# Reading a minibinder interface, mutation by mutation

The starting design is a 91-residue minibinder set against a bacterial EfeO-type cupredoxin-like domain-containing protein.

Target sequence: MVKTGLSVLLLGLSALAGAADYITNASEIVGKTNWETMETVRVTIGEQGDKLFYKPSDLRFKAGQPYKLELVNKGKKKHYFTAESFFRNIATRKVQSDKDGEIKAPYFLALEVMPKGGKLDLYFVPVTPGEYQVICTIDDHVDRGMHGTLTIEP

Starting binder: MEVELASPDGSVRFRLRLFPDGRVEVSDIEEGPAPTYEAAAISPEEAAALAERGEADPNATVTEVRLRGRIVTIIIRDGQVVIVESPDPDQ

The binder's first strand runs along the target, pairing backbones through Glu2 and Glu4, while Met1, Val3 and Leu5 cover a hydrophobic patch that includes target Ile103, Phe108 and Leu111. Its fourth strand pairs with target Glu102 and Lys104, and its Arg13 and Arg66 form salt bridges to target Glu84 and Glu102, respectively.

All structures and binding changes here are a computational model's predictions, not experimental observations. Each round mutates the best binder so far, called the reference, and is compared with it.

## Round 1: Glu2Phe and Leu5Ala

With Glu2Phe and Leu5Ala in the first strand, the modelled interface deteriorates. Phe2 keeps the backbone pairing and removes a like-charge pairing with target Glu112, but it only rests against target Tyr80, where glutamate made a hydrogen bond. Ala5 hardly reaches target Phe108, which leucine packed against. Either loss could matter, and the starting design remains the reference.

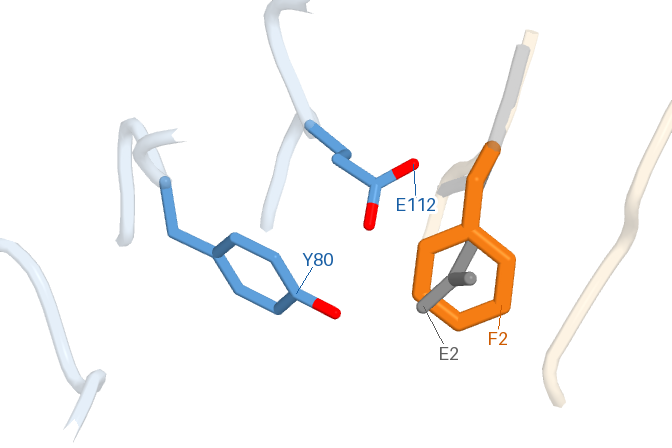
Glu2Phe beside target Tyr80 and Glu112, with the old side chain in gray, the new one in orange and target residues in blue. In every panel, a dashed line is a polar contact in that particular model; the text follows the consensus of the predictions, so the two can differ.

## Round 2: Asp28Pro and Ile42Val

Predicted binding is stronger with Asp28Pro in the third strand and Ile42Val in a loop. Asp28 had no lasting target contact, whereas the nonpolar proline ring settles against target Leu11. Position 42 has no stable contact before or after.

The pose shifts too: binder Ala6 gains a backbone hydrogen bond with target Tyr107 in place of packing against it, and binder Glu4 and Ala6 now touch target Leu109 and Tyr22, respectively. Better strand pairing may contribute, though neither mutation can be credited alone. Both are carried forward as the new reference.

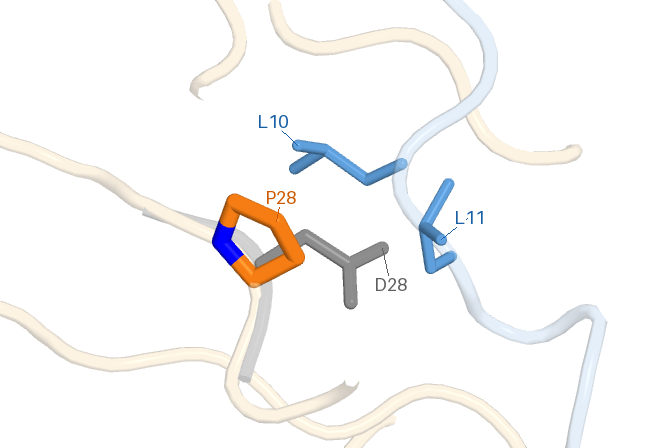
Asp28Pro near target Leu10 and Leu11, with the old binder laid onto the new pose.

## Round 3: Glu2Asp

Glu2Asp leaves predicted binding essentially unchanged. The shorter acid loses its hydrogen bond and packing with target Tyr80 but still pairs backbones with target Glu112. The Tyr80 contact therefore looks dispensable, which turns suspicion for round 1 toward Leu5Ala without proving it. The reference keeps Glu2.

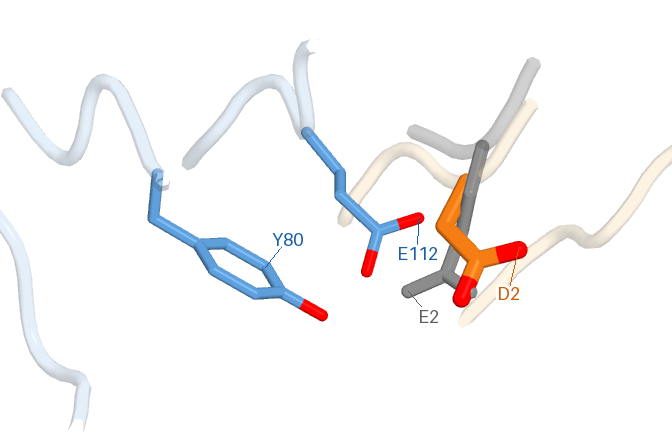
Glu2Asp with target Tyr80 and Glu112.

## Round 4: Thr36Asn

The modelled interface holds about level with Thr36Asn, which is not kept. This loop threonine only grazed target Lys3, and asparagine makes no lasting contact in a shifted pose, so there seems to be little to lose.

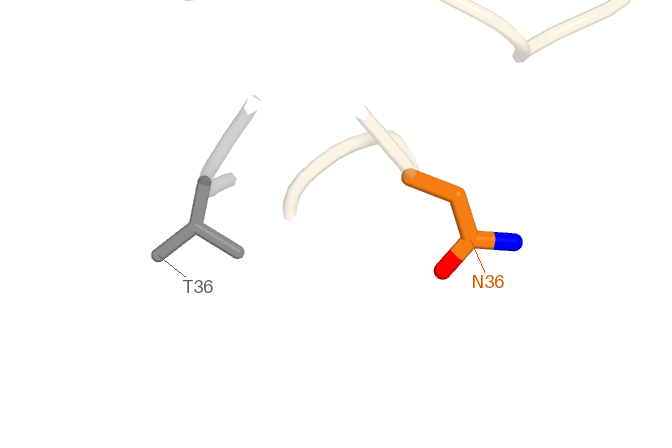
Thr36Asn, with the old binder laid onto the new pose and no target residue close enough to draw.

## Round 5: Glu30Asn

After Glu30Asn, the binder is about as likely to bind, by the model. The pose moves and this loop position loses its faint touch on target Leu11. Its negative charge appears unimportant, and the reference stays.

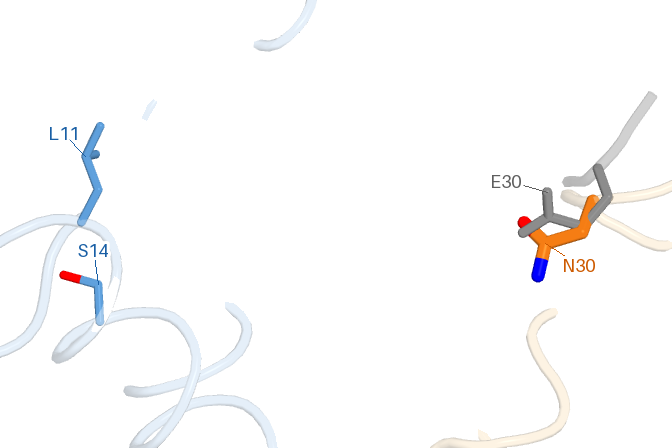
Glu30Asn near target Leu11 and Ser14.

## Round 6: Glu85Ile

Glu85Ile, in the sixth strand, makes predicted binding weaker and is dropped. Neither side chain holds a target contact, although the pose shifts and binder Glu4 picks up target Tyr80. The contacts do not explain the loss.

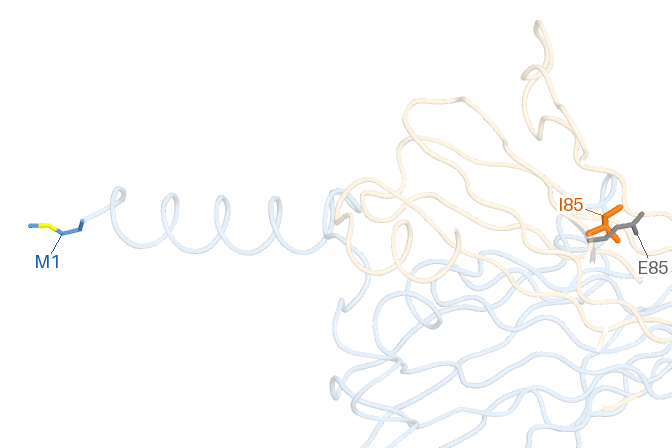
Glu85Ile with target Met1.

## Round 7: Val3Ile and Ala39Asp

The modelled interface deteriorates when Val3Ile is combined with Ala39Asp. Ile3 packs against target Ile103, Phe108 and Leu111 just as valine did, and loop position 39 stays without a stable partner. In the shifted pose, however, binder Met1 loses target Val95. The extra methyl group may crowd the patch, but the new charge at 39 could also be responsible. Neither is kept.

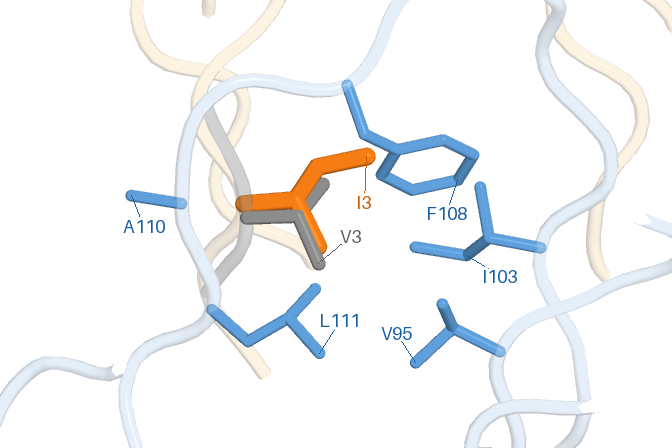
Val3Ile among target Val95, Ile103, Phe108, Ala110 and Leu111.

## Round 8: Thr36Arg and Tyr37Phe

Together, Thr36Arg and Tyr37Phe make little difference to predicted binding. The pose shifts, the slight contact with target Lys3 disappears, and neither new residue engages the target. This binder loop seems to tolerate a charge at 36 alongside loss of the hydroxyl at 37. The reference is unchanged.

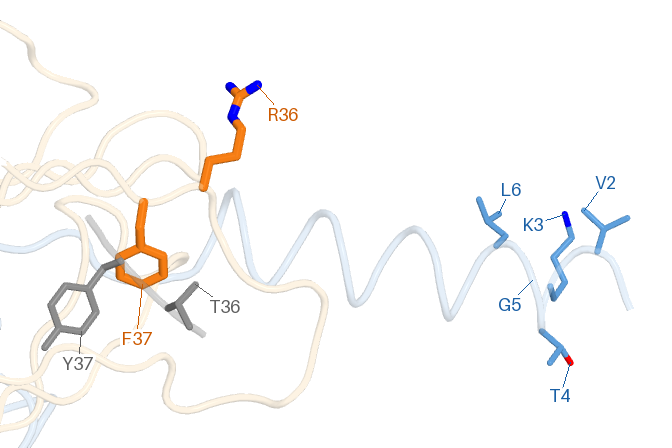
Thr36Arg and Tyr37Phe near target Val2 through Leu6.

## Round 9: Glu64Gln

Glu64Gln leaves the binder less likely to bind, by the model, and is discarded. This fourth-strand residue keeps its backbone hydrogen bond with target Lys104 as the pose shifts. The side chain loses its charge, but it had no salt bridge to the target, so the contacts offer no clear cause.

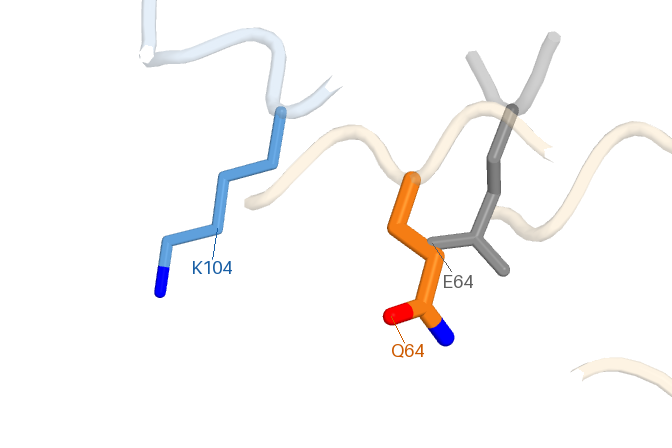
Glu64Gln beside target Lys104.

## Round 10: Glu2Asp and Glu64Phe

With Glu2Asp and Glu64Phe, predicted binding stays about the same. Asp2 again lets go of target Tyr80, Phe64 preserves the backbone bond to target Lys104, and binder Met1 gains target Gln96 in a shifted pose. Phenylalanine is uncharged too, so lost charge alone is a poor explanation for round 9. The pair is not adopted.

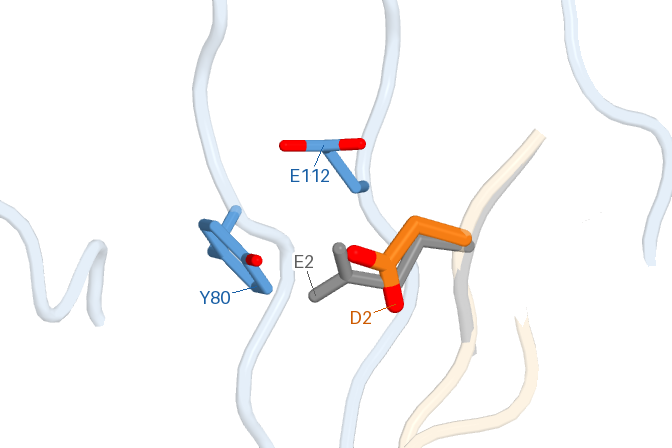
Glu2Asp, shown with target Tyr80 and Glu112.

## Round 11: Met1Leu

Predicted binding weakens with Met1Leu. Leucine retains the hydrogen bond to target Asp100 and the packing against target Ser97, Asp100, Ile103 and Leu120, but misses Val95. Methionine's longer, unbranched side chain probably reaches further into this patch, and it stays in the reference.

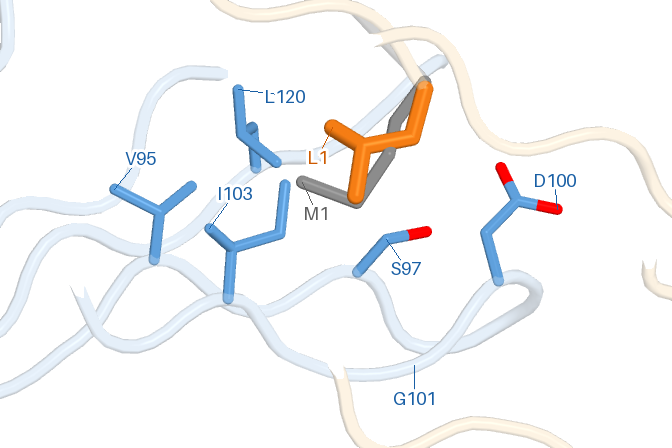
Met1Leu amid target Val95, Ser97, Asp100, Gly101, Ile103 and Leu120.

## Round 12: Asp9Glu and Tyr37Asp

The loop mutations Asp9Glu and Tyr37Asp make the modelled interface deteriorate. As the pose moves, binder position 9 trades glancing contacts with target Ala19 and Ala20 for equally faint ones with Asp21 and Arg88. Position 37 has no stable contact in either form. The contacts single out neither mutation, and both are dropped.

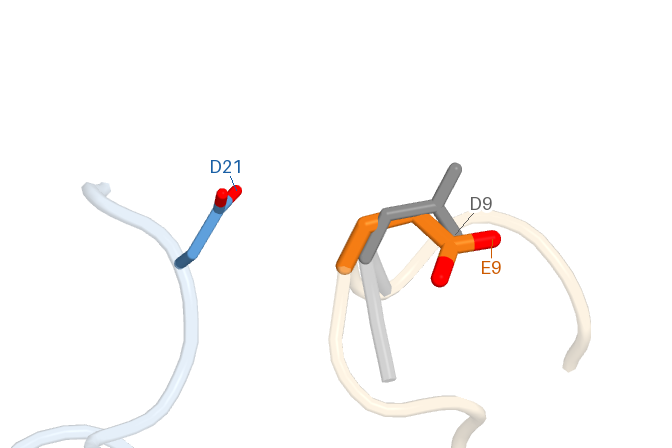
Asp9Glu near target Asp21, with the old binder laid onto the new pose.

## Round 13: Tyr37Arg

By the model, Tyr37Arg makes the design less likely to bind. The pose shifts, but neither residue grips the target. Designs with either charge at 37 have fared worse while the one with phenylalanine held level, so an aromatic ring may help shape the binder's own loop. Tyr37 stays.

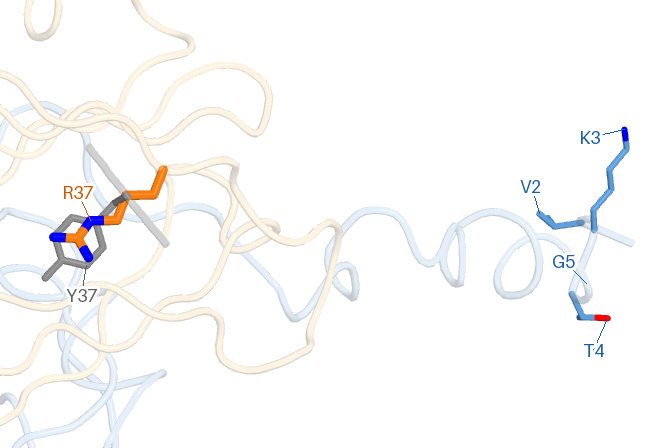
Tyr37Arg near target Val2, Lys3, Thr4 and Gly5.

## Round 14: Pro8Arg

With Pro8Arg, in the loop after the first strand, the modelled interface improves. In the reference, proline packs only against target Tyr107. In the shifted pose, arginine keeps that contact, adds target Tyr22 and Thr24, and makes a hydrogen bond to Tyr22 involving the backbone.

Arginine's long chain and flat guanidinium group suit aromatic surfaces, and replacing proline frees both a backbone NH and the loop's geometry. Either could underlie the gain. This design becomes the reference.

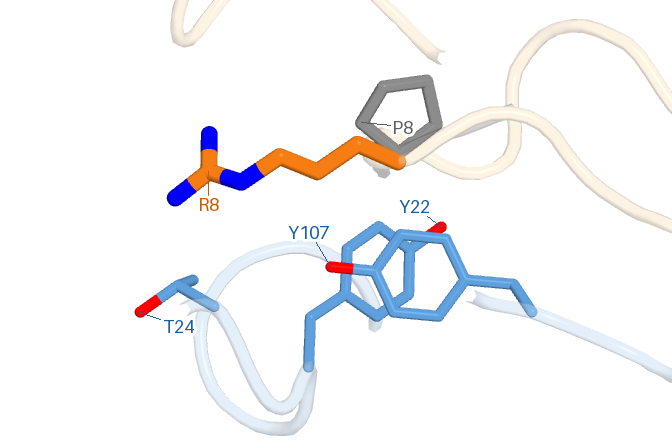
Pro8Arg with target Tyr22, Thr24 and Tyr107.

## Round 15: Thr36Asn

On the new reference, Thr36Asn has no appreciable effect on predicted binding. Neither residue holds on to the target, which fits this position's earlier tolerance. Threonine is retained.

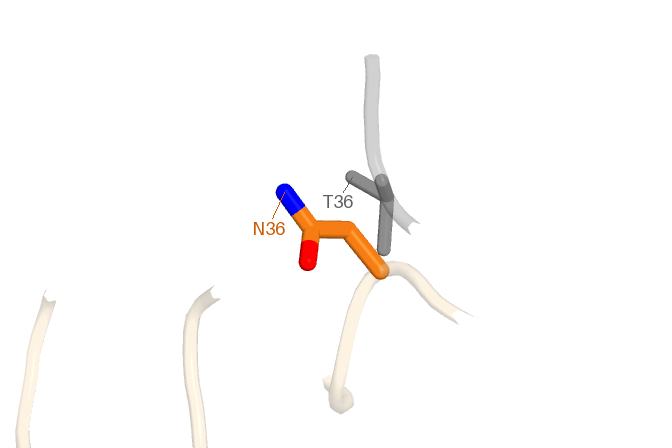
Thr36Asn, with no target residue near enough to draw.

## Round 16: Glu85Ile

Repeating Glu85Ile again gives weaker predicted binding, and Glu85 stays. The position still has no stable target contact, while the pose shifts and binder Leu5 gains target Ala105. Losing on both backgrounds suggests an indirect effect, perhaps through the binder's own fold.

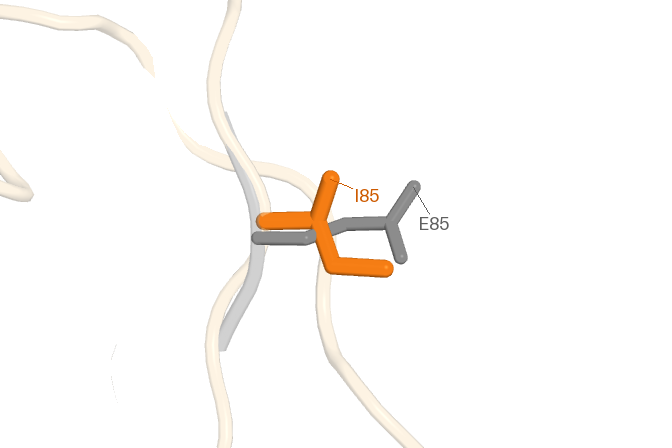
Glu85Ile, with no target residue within drawing range.

## Round 17: Arg68Lys

Arg68Lys leaves the binder roughly as likely to bind, by the model, although in a different pose. This loop arginine had no lasting contact, and lysine, with the same charge, merely brushes target Lys99. The reference stands.

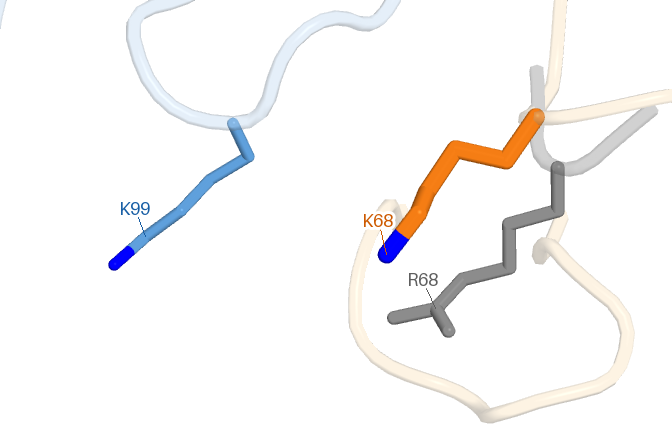
Arg68Lys near target Lys99.

## What this target wants

The best design is the one from round 14, carrying Pro8Arg, Asp28Pro and Ile42Val. Its predicted binding is far stronger than the starting design's, and the model is confident in its interface.

Final binder: MEVELASRDGSVRFRLRLFPDGRVEVSPIEEGPAPTYEAAAVSPEEAAALAERGEADPNATVTEVRLRGRIVTIIIRDGQVVIVESPDPDQ

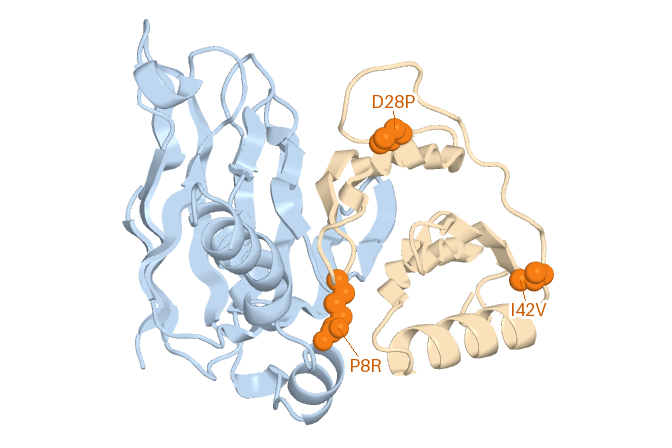
The final complex, with the target in pale blue, the binder in pale orange and side chains that differ from the start as orange spheres.

The predictions favor a binder that pairs backbones along both stretches of the site: binder Glu2, Glu4 and Ala6 with the target segment from Tyr107 to Glu112, and binder Glu64 and Arg66 with target Lys104 and Glu102. Position 2 accepts either acid.

Between those stretches, they favor well-fitted hydrophobic side chains: methionine at binder position 1 to reach target Val95, with Val3, Leu5, Leu16, Leu18 and Val65 covering the patch around target Ile103 and Phe108. Binder Arg13 and Arg66 complement target Glu84 and Glu102, though neither was varied.

At the edge, arginine is preferred to proline at binder position 8, lying against target Tyr22, Thr24 and Tyr107 while binder residues 7 to 10 hydrogen-bond with Tyr22. Pro28 and Val42 are supported only as a pair.

The model disfavors Met1Leu, Glu64Gln, Glu85Ile and Tyr37Arg, the last three without any lost contact to explain it. Shrinking Leu5, enlarging Val3 and placing an acid at 37 also deserve caution, though each was tried only alongside another mutation.